An arginine on a surface loop stands out at the binding site of this target, a DNA-deoxyinosine glycosylase from Pseudomonadota. Its charged tip can pair with an acid, and its long stem can lie against nonpolar side chains. Nearby runs a second loop, rich in alanine.

The target sequence: MSPRHPSPPMLQGFPPEARGDARVLVLGSMPGRASLQAGAYYAHPRNLFWPFMGALLGAGPDLPYGRRLAQLADAGVALWDVLSRCERDGSLDSAIRDARANDFRGFFAAHRGIGTVLFNGAKAESSFQRLVLPTLPGPVPDRRRLPSTSPAHAARTAEDKLAQWRDAFSDAGISLR

The starting design, a helical minibinder of 74 residues: MTPDERFERLAERARREPGPEEIDRLMAEFIEVLRADPEGEGLTEENVRELRALPPEEKRRVLISFAEIGRRNR

Backbone model:
Amino acid sequence: MSPRHPSPPMLQGFPPEARGDARVLVLGSMPGRASLQAGAYYAHPRNLFWPFMGALLGAGPDLPYGRRLAQLADAGVALWDVLSRCERDGSLDSAIRDARANDFRGFFAAHRGIGTVLFNGAKAESSFQRLVLPTLPGPVPDRRRLPSTSPAHAARTAEDKLAQWRDAFSDAGISLR
Amino acid sequence: MTPDERFERLAERARREPGPEEIDRLMAEFIEVLRADPEGEGLTEENVRELRALPPEEKRRVLISFAEIGRRNR
């Protein structure tokens, strides 16, 4: 980075959305631009997360955001991202620099019922492996990568992605609607 | 032209069932629109390779379905 060029903006992730009895944690890497602007998880209109939560849990885009979060919590699903802060030039994951992870040791200690972590995409999984796993004592929840709900991951159909998300929720013991 | 308008234009061209060379050109443009979209979310080099490796029929499906998802969620 040259002193003649402005540094990329420092981005701050969201606090977790988790009830104390959560059983599954869904992790992204870092909120995208649309989500940061809206102050809401997965806010980009082409992101498939909320359509999938609609199909699987009844927490779909037809509901107000707060109601969607309440329905996730009722089902035992928590939301967070791996990164607490980073520098990112534009929206691309490849442009993420100076990344710092959230405090997962404290989080898992407060949410002892979480038995499974589901990664929304490969970047979330790789960031967790690199930045988080070395900090964790003892047994770590089961982990599974899912196809990203991001619109940038366009090669797979929504149907194929939904089937994998469905299987992962079912395998993790979440009652589907 | 907004990214949404570009995606719709690509879908319209894909619906005309062009030959494999034109489908490849449409996919290359699609990737460039994704990279340039200020509202976009992470596009990895792995994702780009996956898109480029799709058979022509699947590339056509992606171009059409991507625009349709955007329209439904507006």

All structures and binding changes described here were predicted by computation, not observed in experiments.

That arginine, target Arg46, began in a salt bridge with binder Asp4, with binder Phe7, Phe66 and Ile69 gathered around it. The target's alanine-rich loop, from Pro151 to Thr157, met mostly nonpolar side chains. Each variant was made from the incumbent, meaning the best design so far, and compared with it.

The first variant carried Ala53Ser, at a position in the binder's third helix that had no lasting contact with the target. Predicted binding was essentially unchanged, and the starting design stayed. Serine found no partner either, so its hydroxyl probably had little to influence.

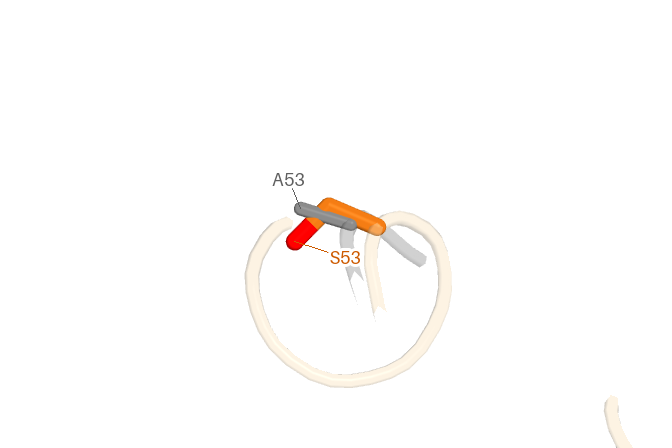
Ala53Ser, with the old side chain gray and the new one orange; target residues, blue in close-ups, are too distant to appear here. Only one of the repeated predictions is pictured each time, with dashes for its possible hydrogen bonds; the text goes by what most predictions agree on, which may be fewer bonds.

Leu34Glu and Asn73Gly came together. Leu34, in the binder's second helix, grazed target Ala152, while Asn73, in the fourth, rested on target Pro45 and hydrogen-bonded to its backbone. The variant scored below the incumbent and could not be placed reliably on the target. A new charge near a nonpolar loop, a lost hydrogen bond or a helix loosened by glycine could each have contributed.

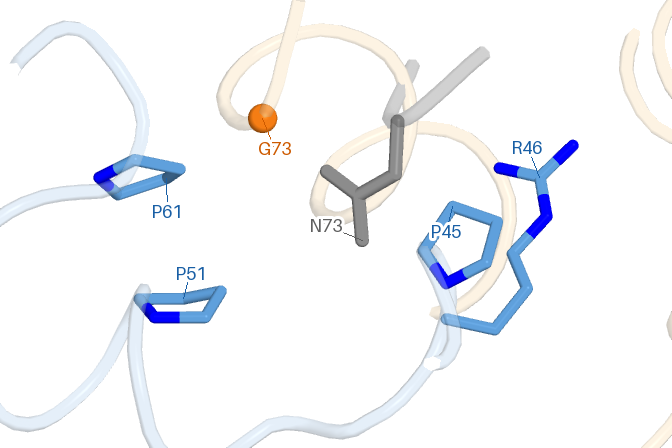
Asn73Gly, with target Pro45, Arg46, Pro51 and Pro61.

Pro38Leu altered the loop after the binder's second helix, where the proline's backbone accepted a hydrogen bond from target Arg33. The modelled interface improved greatly, and this variant became the incumbent. Leu38 lay against target Ala152, and binder Leu34 settled onto target Pro151. Leucine probably covered this nonpolar patch better, although removing proline's rigid ring may also have let the loop adjust.

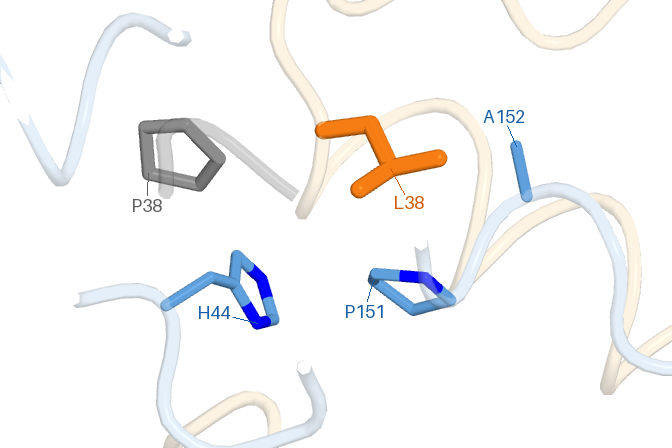
Pro38Leu near target His44, Pro151 and Ala152, with the old binder superimposed on the new pose.

The next variant combined Asp37Asn and Ile69Gln. Asp37, in the second helix, hydrogen-bonded to target His44, and Ile69, in the fourth, leaned on target Arg46 and Leu48. Predicted binding was about the same, so neither was kept. Asn37 had no steady partner, and Gln69 touched target Leu48 and Ala158. The binder's loop gained hydrogen bonds to the backbone of target Arg33 and Ala34 while some packing disappeared, so gains and losses may have cancelled.

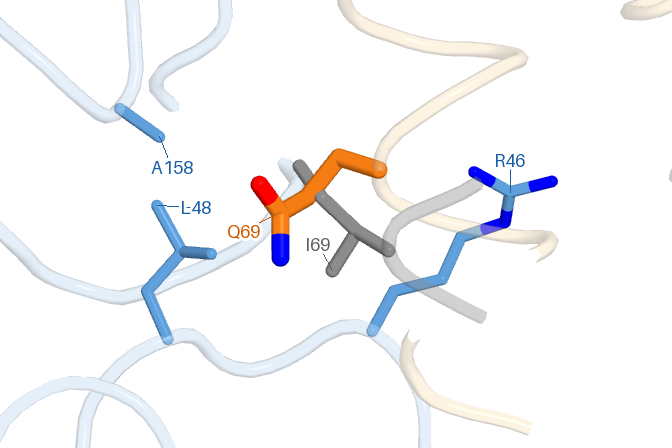
Ile69Gln, with target Arg46, Leu48 and Ala158.

Arg74Val replaced the binder's C-terminal residue, whose positive charge sat near that of target Arg46. The variant scored roughly level with the incumbent and was set aside. Valine made no persistent contact. Removing a repulsion can help, but this one was perhaps already weak at a flexible chain end.

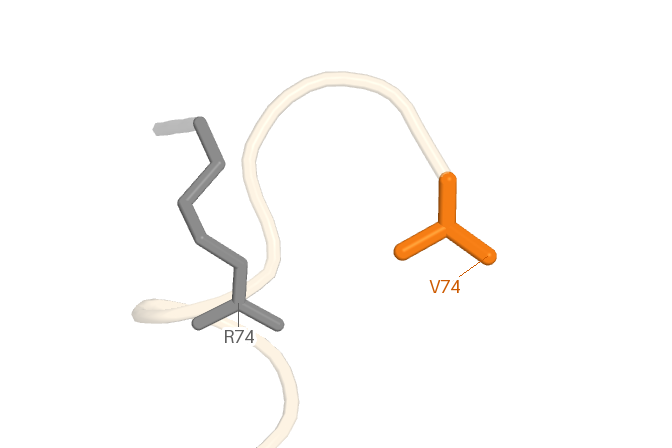
Arg74Val, with the old binder superimposed on the new pose and no target residue near enough to draw.

Asn47Asp changed a third-helix residue that touched target Ala152 and hydrogen-bonded to target His153. It was predicted to impair binding severely. Aspartate only skimmed those residues, and binder Leu34 left target Pro151, although the binder's loop gained hydrogen bonds. Because asparagine and aspartate are nearly the same shape, the likely cause was the negative charge, which is costly to withdraw from water.

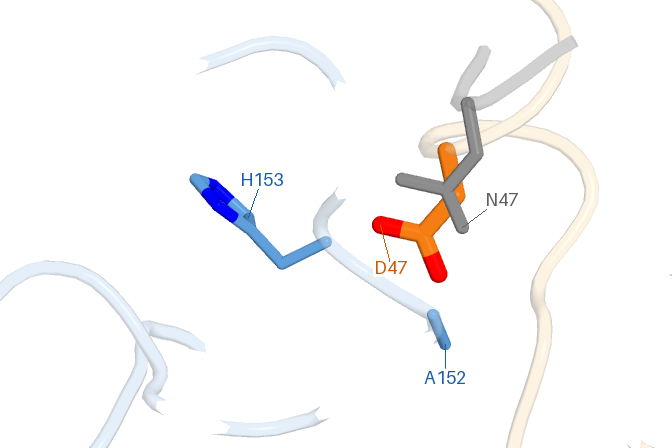
Asn47Asp beside target Ala152 and His153.

Phe30Asp was paired with Val62Leu. Phe30, in the second helix, rested on target Ala154, and Val62, in the fourth, lightly touched target Ala154 and Ala155. Predicted binding was sharply reduced, and no dependable pose emerged. Trading an aromatic ring for a charge may have damaged both the interface and the binder's core, though crowding by leucine could not be excluded.

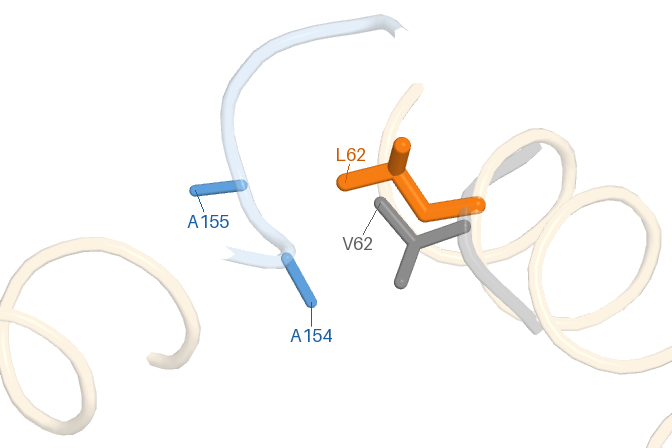
Val62Leu near target Ala154 and Ala155, with the variant superimposed on the earlier design's pose.

Leu51Tyr and Arg61Ser followed. Leu51, in the third helix, covered target Ala154 and Ala155, while Arg61, in the fourth, lay along target Thr157. The modelled interface deteriorated badly. Tyrosine still touched Ala154 and hydrogen-bonded to the backbone of target Pro151, but it no longer covered Ala155. Serine hardly reached Thr157, and binder Phe30 lost Ala154. The new hydrogen bond apparently could not repay the packing that the pair gave up.

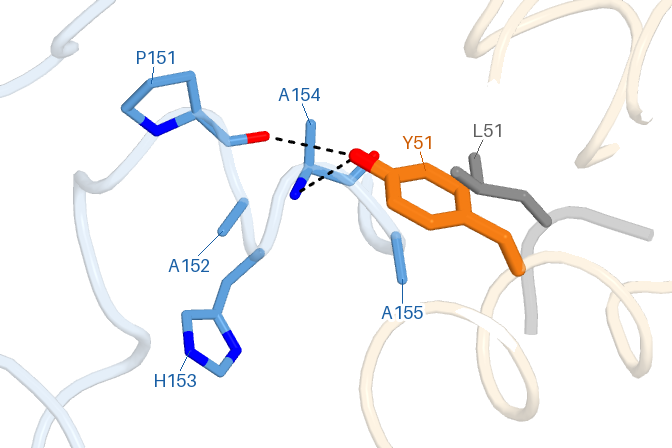
Leu51Tyr against the target loop from Pro151 to Ala155.

Another variant joined Gly42Asp to Asn47Glu. Gly42, in the binder's loop, brushed target Ser91, Leu92, Asp93 and Ala152, and Asn47 held its contacts with target Ala152 and His153. The pair scored far below the incumbent. Asp42 formed a salt bridge with target Lys123 but also approached the negative Asp93. Glu47 kept the packing without the hydrogen bond, and binder Glu41 let go of target Arg33. Either added acid could have been responsible.

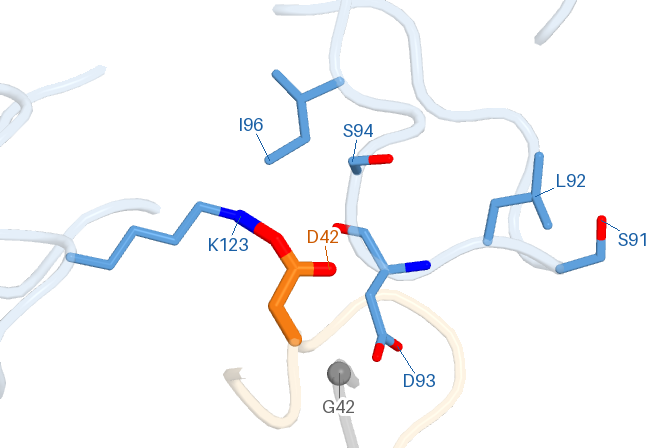
Gly42Asp among target Ser91, Leu92, Asp93, Ser94, Ile96 and Lys123.

Asn47Leu exchanged the same asparagine, the partner of target His153, and came with Ser65Glu at a fourth-helix position lacking any steady contact. Predicted binding was improved, and both mutations entered the incumbent. Leu47 sat against target Ala152 and His153, Glu65 touched target Ala158 and hydrogen-bonded to its backbone, and binder Glu50 came to rest on target Ala155. The hydrogen bond to His153 thus seemed dispensable, although the gain could have come from either mutation.

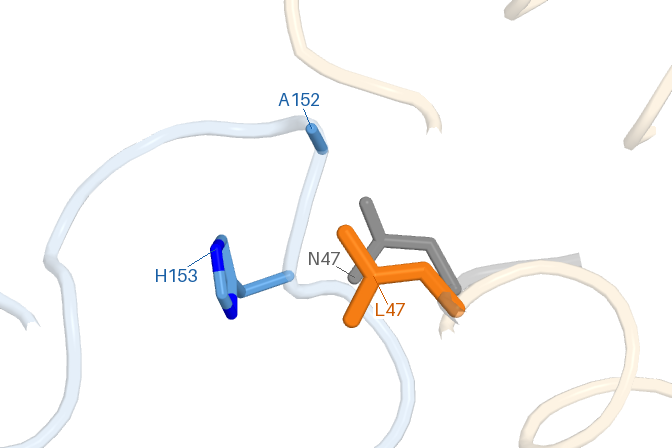
Asn47Leu beside target Ala152 and His153.

Arg61Asn and Gly70Val both fell in the fourth helix. Arg61 now hydrogen-bonded to the backbone of target Ala155 as well as touching target Thr157, and Gly70 just reached target Pro45 and Arg46. The variant was expected to be a much weaker binder, and its placement was uncertain. Asparagine may have been too short to stand in for arginine, or valine too bulky for the space over the glycine.

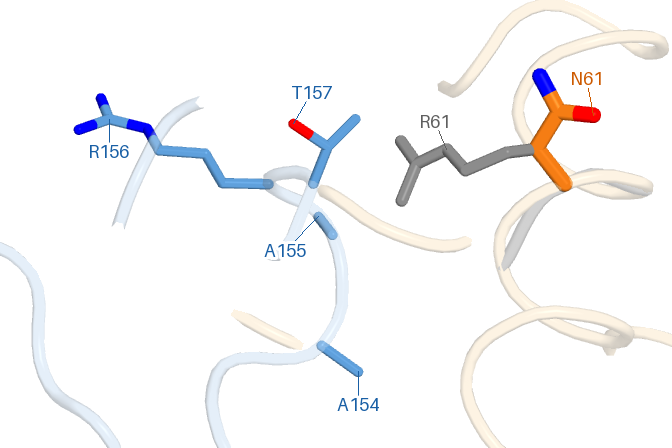
Arg61Asn near target Ala154, Ala155, Arg156 and Thr157, with the variant superimposed on the earlier design's pose.

Leu47Glu replaced the leucine lying on target Ala152 and His153. Predicted binding was greatly reduced. Glutamate touched both residues and even hydrogen-bonded to His153, but binder Glu50 lost target Ala155 and binder Asn73 lost target Pro51. Taken with the earlier acids at position 47, this suggested that negative charge was poorly tolerated there, with or without a hydrogen bond.

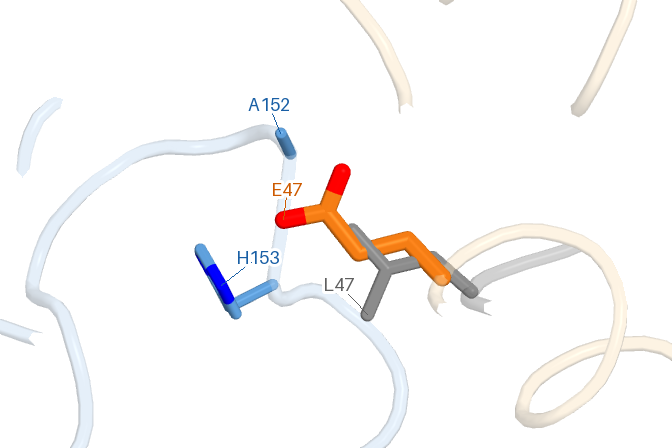
Leu47Glu beside target Ala152 and His153.

Asp4Tyr and Leu43Thr were tried together. Asp4, in the first helix, made the salt bridge with target Arg46, and Leu43, in the binder's loop, pressed on target Ala152. The variant scored far below the incumbent and yielded no trustworthy pose. Tyrosine cannot form a salt bridge and threonine offers less nonpolar surface than leucine, so either loss might explain the result.

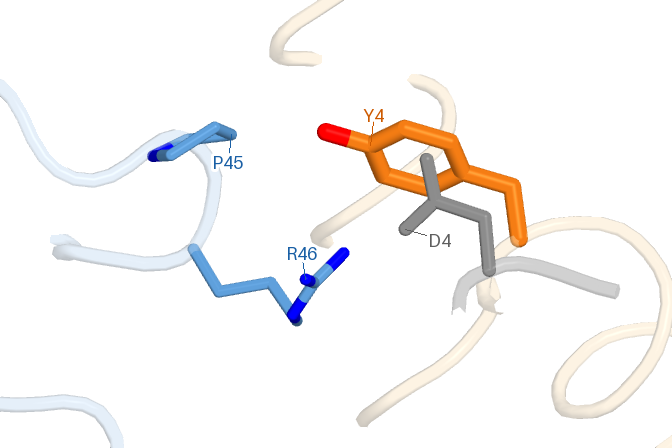
Asp4Tyr, with target Pro45 and Arg46.

Glu50Ala shortened a third-helix side chain that lay against target Ala155. The modelled interface deteriorated markedly. Alanine made no steady contact, binder Phe30 lost target Ala154, and binder Glu39 shifted from target Arg33 to Ser91. Glutamate's carbon stem may have helped cover the alanine-rich loop, but the contacts only partly explained so large an effect.

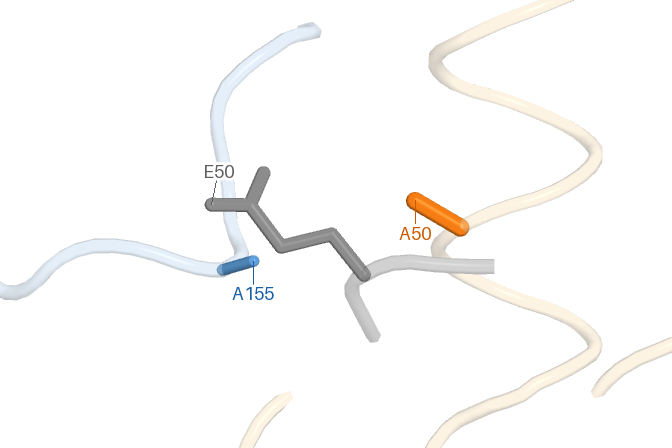
Glu50Ala, with target Ala155.

Leu34Tyr and Gly70Ala enlarged two binder residues that made only glancing contact, Leu34 with target Pro151 and Gly70 with target Pro45 and Arg46. The pair was predicted to impair binding. Tyrosine lay on target Pro151 and Ala152, hydrogen-bonding to the latter's backbone, and alanine met Arg46. However, binder Phe30, Asp37 and Leu38 lost their respective contacts with target Ala154, His44 and Ala152. The added bulk probably displaced useful neighbours.

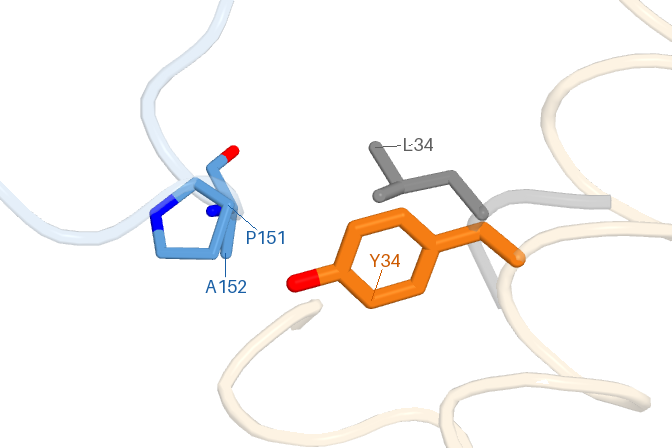
Leu34Tyr, with target Pro151 and Ala152.

Asp37Glu arrived with Val48Ile. Binder Asp37 hydrogen-bonded to target His44, whereas Val48, in the third helix, had no regular target partner. The variant was expected to be a stronger binder and became the incumbent. Neither new side chain held a target contact, and binder Phe30 and Asn73 lost some packing. In the binder's loop, however, Leu38 gained target Pro151, Glu39 reached target Ser91, and Gly40 formed a hydrogen bond with target Arg33, backbone to backbone. One or both mutations may have helped indirectly by repositioning that loop.

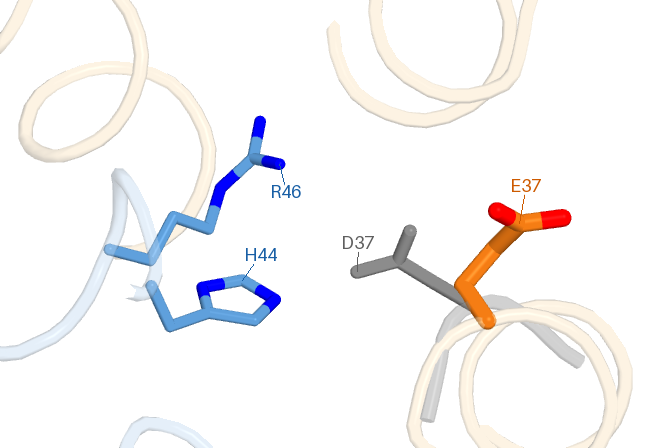
Asp37Glu, with target His44 and Arg46.

Leu43Lys and Gly70Lys introduced two positive charges. Binder Leu43 nestled against target Leu92 and Ala152, and Gly70 grazed target Arg46. Predicted binding was heavily reduced, with no reliable pose to inspect. The first lysine probably suited its nonpolar surroundings poorly, and the second may have crowded or repelled the arginine, but their effects could not be separated.

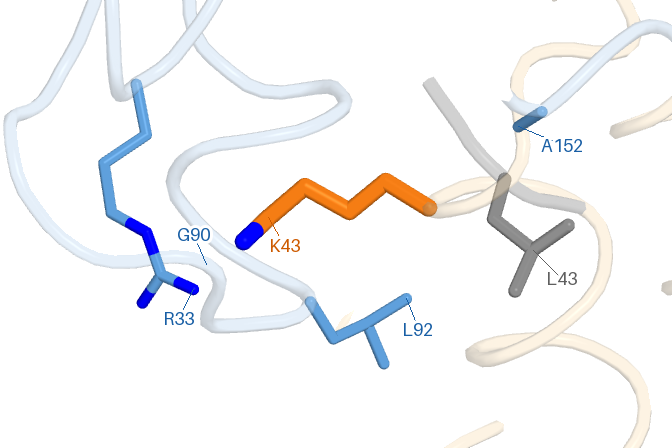
Leu43Lys among target Arg33, Gly90, Leu92 and Ala152.

The best design overall carried Asp37Glu, Pro38Leu, Asn47Leu, Val48Ile and Ser65Glu. It scored far above the start, and its interface was predicted with confidence.

Its sequence: MTPDERFERLAERARREPGPEEIDRLMAEFIEVLRAELEGEGLTEELIRELRALPPEEKRRVLIEFAEIGRRNR

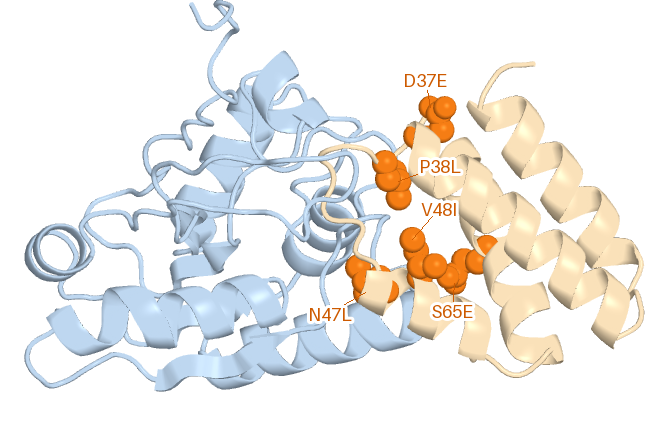
The final complex, with the target pale blue, the binder pale orange and the side chains that differ from the start as orange spheres.

The predictions favored a close, nonpolar cover for target Pro151 to Ala155, supplied by binder leucines at 38, 43, 47, 51 and 54 together with Val62 and Phe66. Leu38 was the only gain traced to a single mutation, and at position 50 glutamate was strongly preferred to alanine. Around target Arg46, the favored design kept an acid at binder position 4 and hydrophobic side chains at 7, 66 and 69. Binder Arg61, Glu65 and Asn73 offered polar groups to the target's backbone, while binder residues 39 to 42 fitted against target Arg33, Ala34 and Asp93.

The predictions most clearly disfavored an acid at binder position 47. With less certainty, because the mutations came in pairs, they also argued against charges at 30, 34, 42 and 43, tyrosine at 4, 34 or 51, shorter side chains at 61 and 73, and enlarging Gly70. Added hydrogen bonds and salt bridges were not enough to improve predicted binding in variants that disturbed the existing fit around them.